Client: The target is a CheW-like domain-containing protein from Sphingomonadaceae.

Target sequence: MLNENSHSLRPVTLKVAAVHGMVLDVDGKPCEVPWAAVHGISAGRVLMANDVWHLALAADIEIISDVRLAIVTEADRIWAPFTQILPKIFPQVPRVTVWGPQALTTPAPLSLYDRDDRASDGGEPFGAGRRLQ

Starting minibinder: MSEETRRKLERIARTLEHLKDLGIEVEPRVAEEDGVEWVVLDIRSGDREVELWVRREGDELEWQLEFSPEDARRATSQDVLWLIQIARAAYAIL

This is the structural model for those sequences.
């Protein structure tokens, strides 16, 4: 159980994904963020309210002095622009047709990009990351 | 806490028990904040811990994460996808 010094993390919403950066909705306000602020991108699946598995992408992004979390699912309008631009920005990130089938069948999220090699495949998913900066 | 709530917490714990095979332990409990009841999942893996706060608002899943400052700096997008999967599993029972 965490004490009263805990840090609350709330997700931000990806509004625009373009070659030179992103626009995020951060607590109701637009924020322009460069791709260099992205620390990691992972792919997985989420169960939606209609009991259908959707593909999802999550990104951890440095905004000012904080790391925030963006989540995009297949249901979001930004899904197609985001998935299409990622290989152009991060060459090691393949198109969704390459990683999608595995993400739908594997419970463990797939690390597609890790700027500092934090998300190891070493067996402990949540909490196994290294401190990298 | 009511008997119905206790049964829901037990069902959530059983549903998530398989995560132990992946080194993830989950302990559900009830908490209240600003007059609103939440289910809180105390999640541990290795030397990490996080509180995942979950509640059902109509057909909406509301969630948030609470970390120690140390763990907040280490949180990755992979961690988030694990936590969302856990949140939705709990939500399905709520």
């Amino acid at each position: 159980m965490l004490n009263e010094n805990s840090h609350s993390l709330r997700p931000v919403t990806l509004k625009v994904a373009a070659v030179h950066g992103m626009v995020l909705d951060v607590d109701g306000k637009p924020c322009e963020v460069p791709w260099a602020a992205v620390h990691g991108i992972s792919a997985g699946r989420v169960l939606m309210a209609n009991d259908v598995w959707h593909l999802a992408l999550a990104a951890d992004i440095e905004i000012i002095s904080d790391v925030r979390l963006a989540i995009v699912t297949e249901a979001d309008r930004i899904w197609a622009p985001f998935t299409q631009i990622l290989p152009k920005i991060f060459p090691q990130v393949p198109r969704v047709t390459v990683w999608g089938p595995q993400a739908l069948t594997t419970p463990a999220p797939l690390s597609l990009y890790d700027r500092d090699d934090r998300a190891s495949d070493g067996g402990e998913p949540f909490g196994a990351g290294r401190r990298l900066q | 806490m009511s008997e119905e709530t206790r049964r829901k917490l037990e069902r959530i714990a059983r549903t998530l028990e398989h995560l132990k095979d992946l080194g993830i332990e989950v302990e559900p409990r009830v908490a209240e904040e600003d007059g609103v009841e939440w289910v809180v999942l105390d999640i541990r893996s290795g030397d990490r811990e996080v509180e995942l706060w979950v509640r059902r608002e109509g057909d909406e899943l509301e969630w948030q994460l609470e970390f120690s400052p140390e763990d907040a700096r280490r949180a990755t997008s992979q961690d988030v996808l694990w936590l969302i999967q856990i949140a939705r599993a709990a939500y399905a029972i709520l």

Consultant: Every structure and outcome here is a prediction, and none rests on a binding measurement.

Client: With that binder as the template, what does E51R do in the first step?

Consultant: Predicted binding is essentially unchanged. On binder strand 3, E51 lies against target L2 and hydrogen-bonds to its backbone. Arginine keeps the contact without the bond, suggesting that neither this bond nor the negative charge is essential. The template keeps E51.

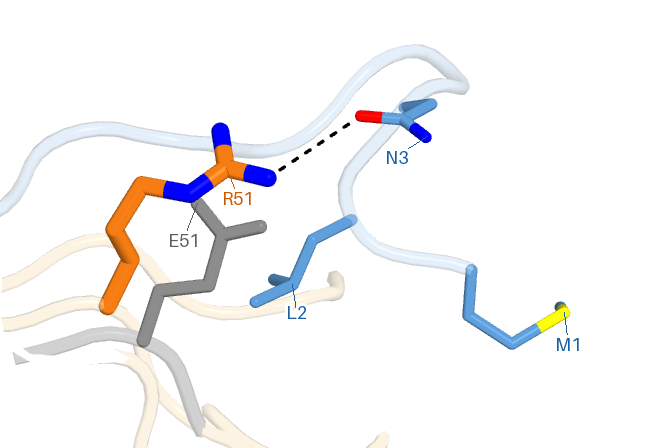
E51R beside target M1, L2 and N3, with the old side chain gray, the new one orange and target residues blue. Here and below, any dashes link polar atoms that lie close in one sampled model; a bond that most other predictions lack is treated as absent in the text.

Client: What about E51V/R88K?

Consultant: The pair is predicted to diminish binding and is dropped. In the template, E51 meets target L2, while R88, on helix 3, leans on target M48. Both replacements are shorter and may lose reach, but the variant has no reliable placement, and neither edit can be singled out.

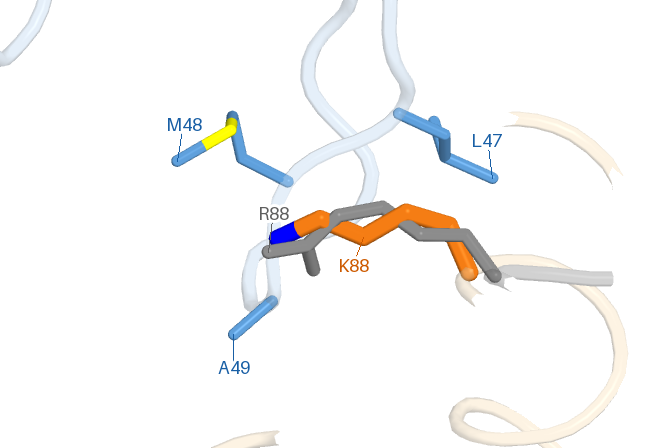
R88K with target L47, M48 and A49.

Client: How does G46K/E66L fare?

Consultant: Predicted binding stays about level. Binder loop residue G46 only grazes target E124, whereas lysine forms a salt bridge with it. On strand 4, leucine trades E66's hydrogen bonds to target S6 and S8 for packing along L2, S6, H7 and S8. The exchange brings no net benefit, so neither edit is kept.

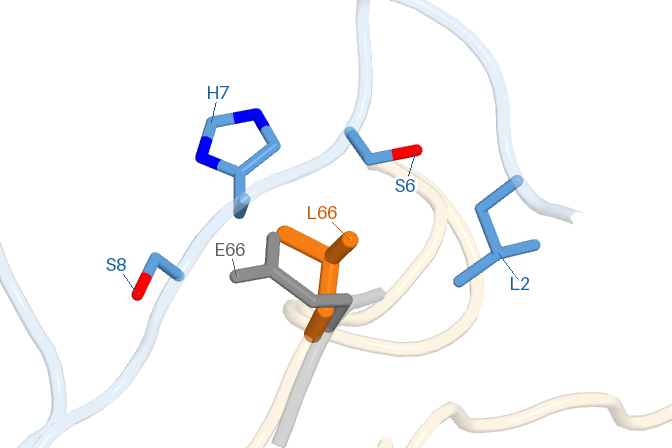
E66L with target L2, S6, H7 and S8.

Client: And L65R?

Consultant: Predicted binding is reduced, and L65 stays. This strand 4 residue pairs its backbone with that of target L9. A long, charged side chain may sit poorly beside that hydrophobic residue, though the variant's binding geometry is too uncertain to confirm this.

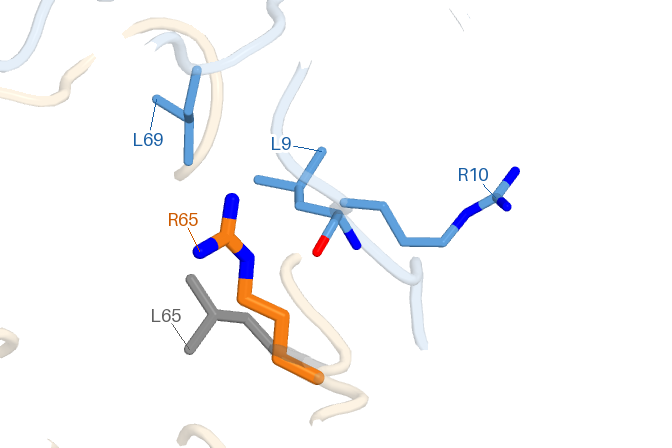
L65R, overlaid on the earlier design's pose, with target L9, R10 and L69.

Client: The next step is V50I. What happens?

Consultant: It makes little difference to predicted binding. At this strand 3 position, valine and isoleucine both offer a hydrophobic surface to the ring of target F126. The extra carbon appears to be tolerated without adding much, and the template retains valine.

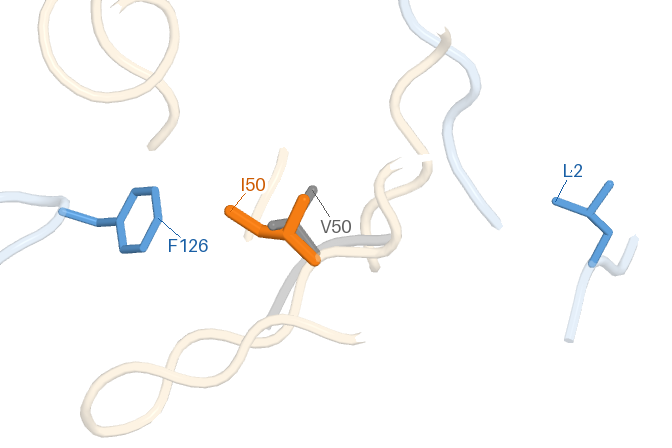
V50I beside target L2 and F126.

Client: What does L81F do?

Consultant: Predicted binding is roughly unchanged. On helix 3, L81 nestles among target S42, A43, A58 and P109. The larger ring also reaches G44, V46, A56 and L57, yet the wider contact brings no evident advantage. Leucine remains.

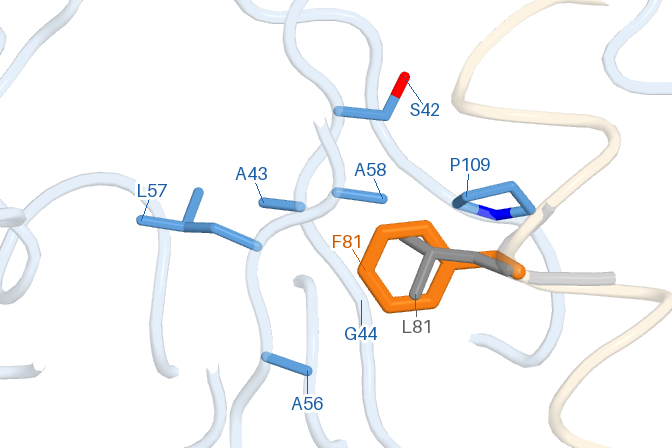
L81F among target S42, A43, G44, A56, L57, A58 and P109.

Client: How about E66D/S77A?

Consultant: These edits are predicted to diminish binding, so both are set aside. Binder S77, on helix 3, hydrogen-bonds with target S42, A58 and D60, and E66 does so with target S6 and S8. Alanine lacks serine's hydroxyl, and aspartate is shorter than glutamate. Either could matter, and there is no dependable model of the complex to separate them.

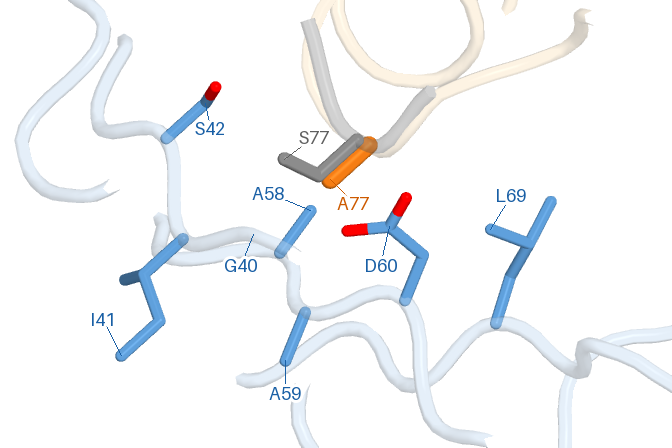
S77A with target I41, S42, A58, A59 and D60.

Client: What follows from V80I?

Consultant: Predicted binding holds steady. V80, on helix 3, rests against target L69 and I71, and isoleucine meets the same residues. One branched hydrophobic side chain seems much like the other here, so the template stands.

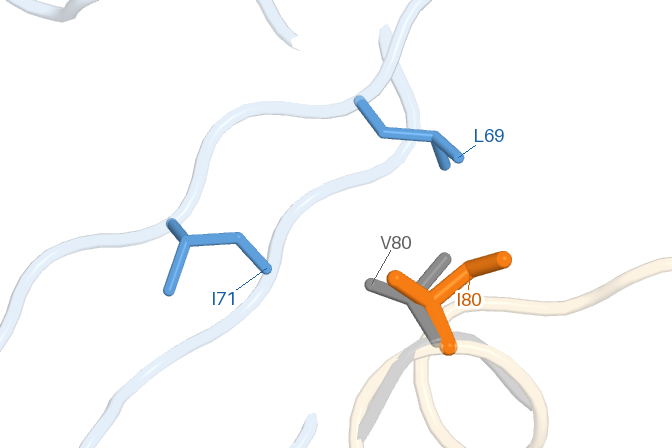
V80I beside target L69 and I71.

Client: What about V80G?

Consultant: This edit is predicted to boost binding greatly, and it enters the template. Where valine presses against target L69 and I71, glycine hardly reaches them, so the contacts alone do not explain the gain. One inference is that removing a branched side chain lets helix 3 settle more comfortably against the target.

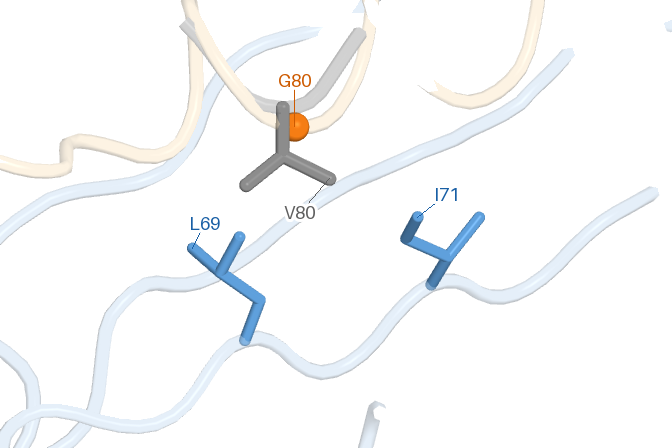
V80G beside target L69 and I71.

Client: How does L81F fare on this template?

Consultant: Predicted binding is sharply reduced, and leucine is retained. L81 now fits among target S42, A43, G44, A56, A58 and P109, while the phenylalanine variant cannot be placed with confidence. The same edit is neutral alongside binder V80, so its effect depends on its neighbour. Perhaps the helix with G80 sits in a way that leaves no room for a ring.

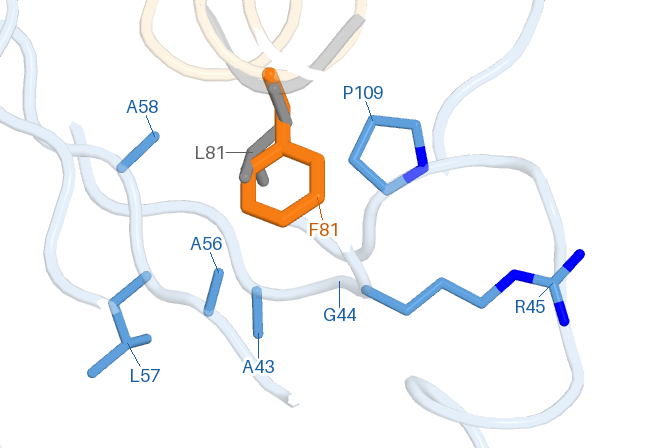
L81F among target A43, G44, R45, A56, L57, A58 and P109.

Client: The next step is Q64F/F67M. What happens?

Consultant: Predicted binding is greatly improved, and both strand 4 edits join the template. Phenylalanine gives up Q64's hydrogen bond to target R10 but still lies against it, and aromatic rings often pair well with arginine. M67 preserves the backbone hydrogen bond to target H7 while losing F67's contact with L9. Elsewhere, binder E49 gains a bond to the backbone of target M1. The credit belongs to the pair, since neither edit appears alone.

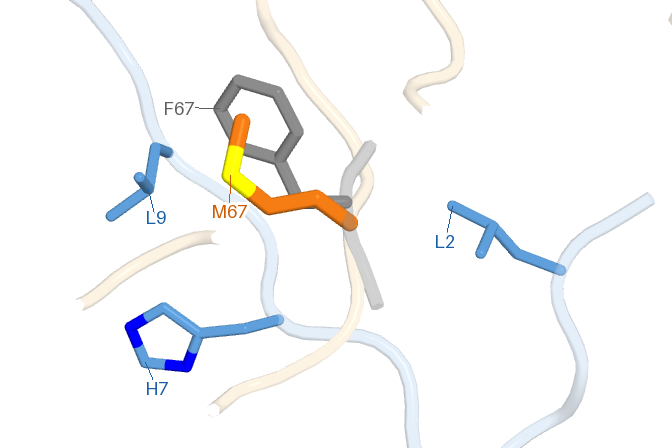
F67M with target L2, H7 and L9.

Client: And G80A?

Consultant: Predicted binding is about the same, so G80 stays. Alanine's methyl group restores packing against target L69 and I71, which glycine only brushes. Taken with the valine and isoleucine results, this suggests that the position needs a small residue more than it needs glycine specifically.

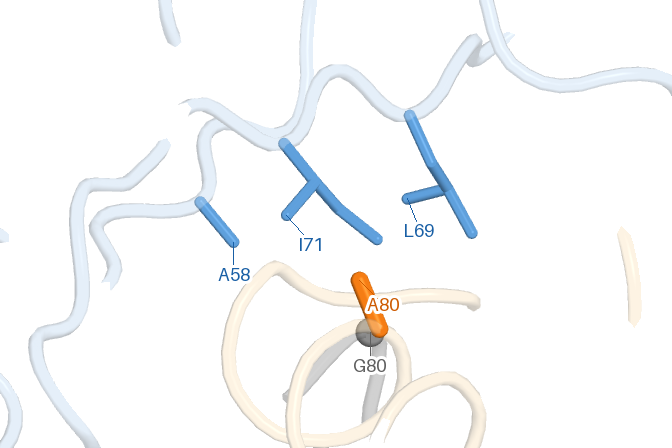
G80A with target A58, L69 and I71.

Client: What does M67I/D79I do?

Consultant: It is predicted to diminish binding severely and is not carried forward. I67 keeps the backbone bond to target H7 and adds packing against H7 and L9. On helix 3, I79 touches target F126, as aspartate does. These contacts do not account for the loss. Branching near the backbone at 67 or removing the charge at 79 might be responsible.

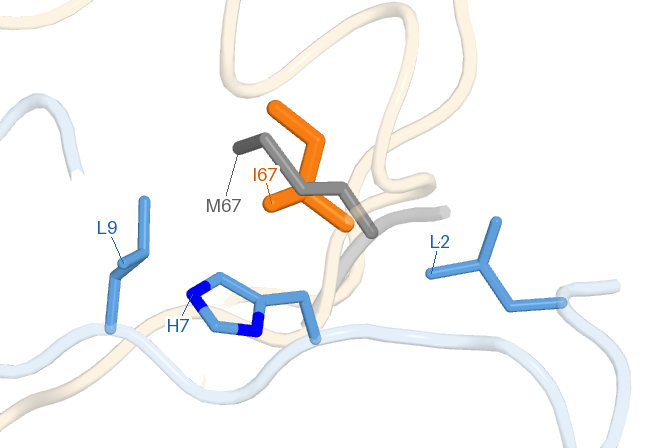
M67I with target L2, H7 and L9.

Client: How about R29M?

Consultant: There is no clear change in predicted binding. R29, on strand 1, touches target M1, whereas methionine makes no lasting contact with the target. That interaction looks dispensable, though the template keeps arginine.

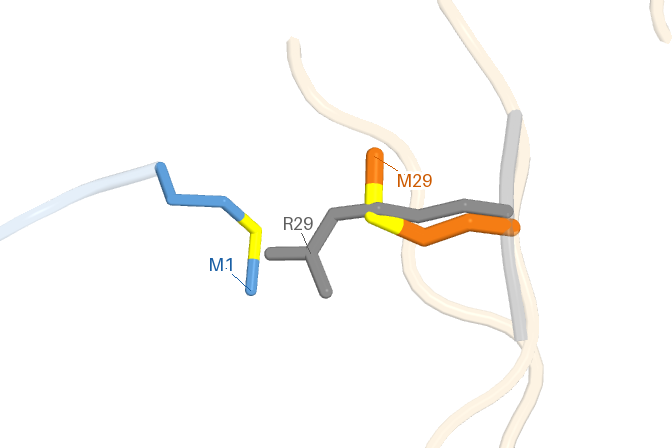
R29M with target M1.

Client: What comes of R29Y/L65I?

Consultant: Predicted binding is reduced, and neither edit is adopted. Tyrosine loses R29's contact with target M1. I65 lies against target L9 but lacks the backbone hydrogen bond that L65 makes there. Since R29M sheds the M1 contact harmlessly, disturbed strand pairing is the likelier cause, although an effect of tyrosine is not excluded.

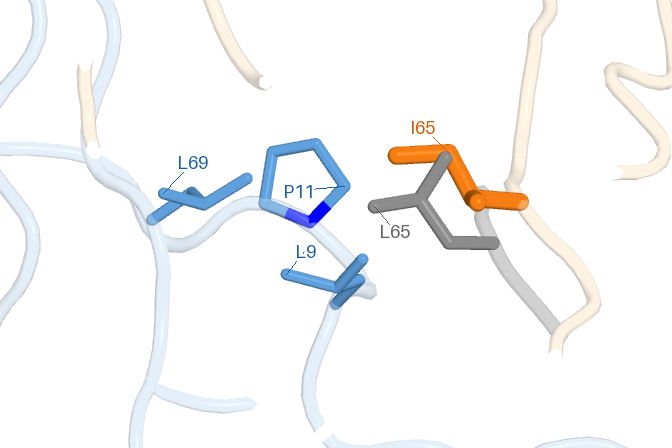
L65I with target L9, P11 and L69.

Client: How does A75I/W82R fare?

Consultant: The pair is predicted to boost binding and becomes part of the template. In the loop before helix 3, A75 only skims target D60, V67 and R118, while isoleucine reaches a hydrophobic patch of L9, V67 and L69. On the helix, R82 loses tryptophan's contact with target A108 but still meets P109 and F126 and bonds to the F126 backbone. Covering the patch is a plausible source of the gain, but this step does not separate the edits.

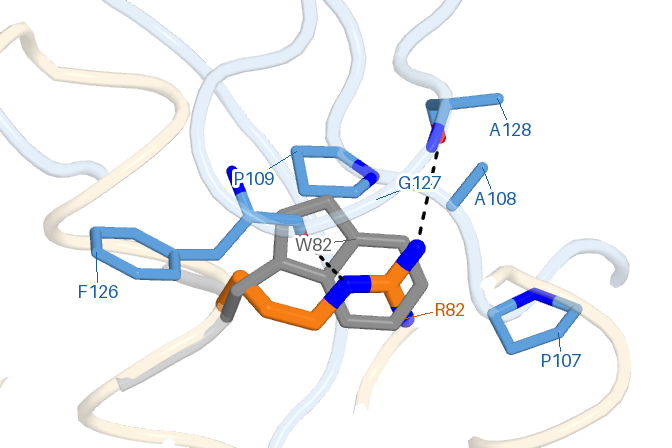
W82R with target P107, A108, P109, F126, G127 and A128.

Client: And E62Q/D79E?

Consultant: Predicted binding is effectively unchanged, and the template stays as it is. E62, on strand 4, has only a glancing contact with target R10, and glutamine has no steady partner. E79 stays against target F126 but loses D79's bond to that backbone and its contact with P125. Binder S45 and R48 pick up those interactions, which may compensate.

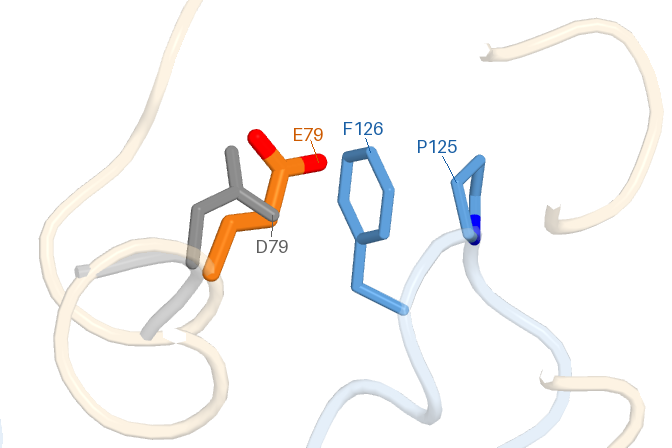
D79E beside target P125 and F126.

Client: What does E66K do?

Consultant: It leaves predicted binding about where it is, and E66 is kept. Lysine gives up the hydrogen bonds to target S6 and S8 and makes only faint contact with that stretch. As with the earlier leucine variant, this suggests that those side-chain bonds contribute little.

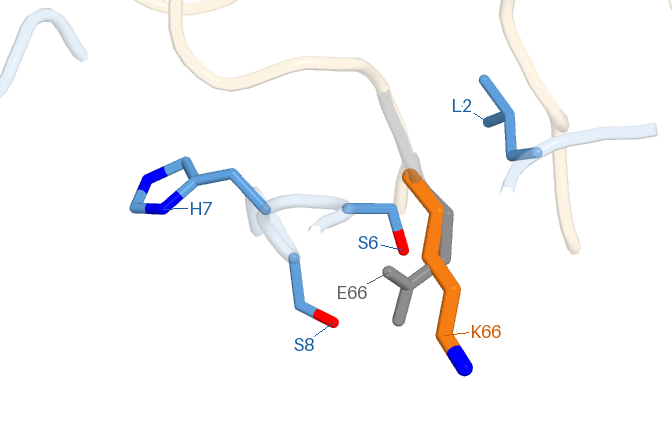
E66K with target L2, S6, H7 and S8.

Client: Which design is best overall?

Consultant: The template carrying Q64F/F67M/A75I/V80G/W82R. Its predicted binding is greatly improved over the start, and its interface is modelled with confidence.

Final sequence: MSEETRRKLERIARTLEHLKDLGIEVEPRVAEEDGVEWVVLDIRSGDREVELWVRREGDELEWFLEMSPEDARRITSQDGLRLIQIARAAYAIL

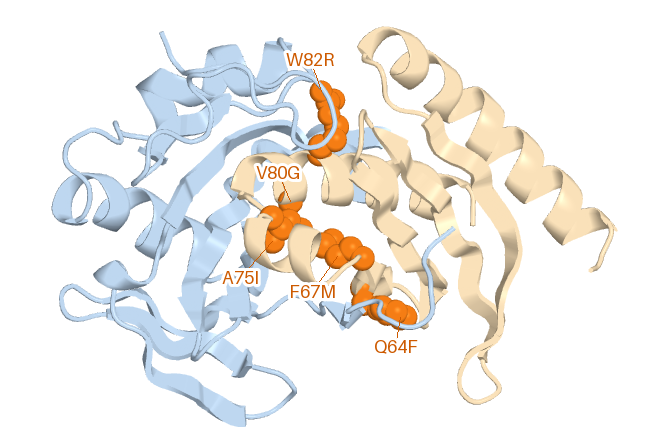
The whole final complex, with the target pale blue, the binder pale orange and side chains that differ from the start as orange spheres.

Client: What does this target want from a binder?

Consultant: The predictions favor a strand that pairs with the target's N-terminal segment, with binder L65 and M67 bonding backbone to backbone with target L9 and H7. Leucine is preferred at 65, and an aromatic F64 against target R10 does well together with a flexible M67.

On helix 3, they favor glycine or alanine at 80, facing target L69 and I71, with leucine beside it at 81. The best design also keeps a small hydrogen-bonding serine at 77, near target S42 and D60, and combines a hydrophobic I75 with R82. Binder I43, V50 and L83 supply hydrophobic contact to target F126, while position 79 accepts either acidic residue in the variants tried. Binder positions 29, 51 and 66 each tolerate losing a contact or hydrogen bond.

The predictions argue against valine or isoleucine at 80, phenylalanine at 81 next to G80, and arginine at 65. They also disfavor E51V/R88K, E66D/S77A, R29Y/L65I and especially M67I/D79I, each judged only as a pair. Overall, they favor preserved backbone pairing and side chains sized to their sites over simply adding contact.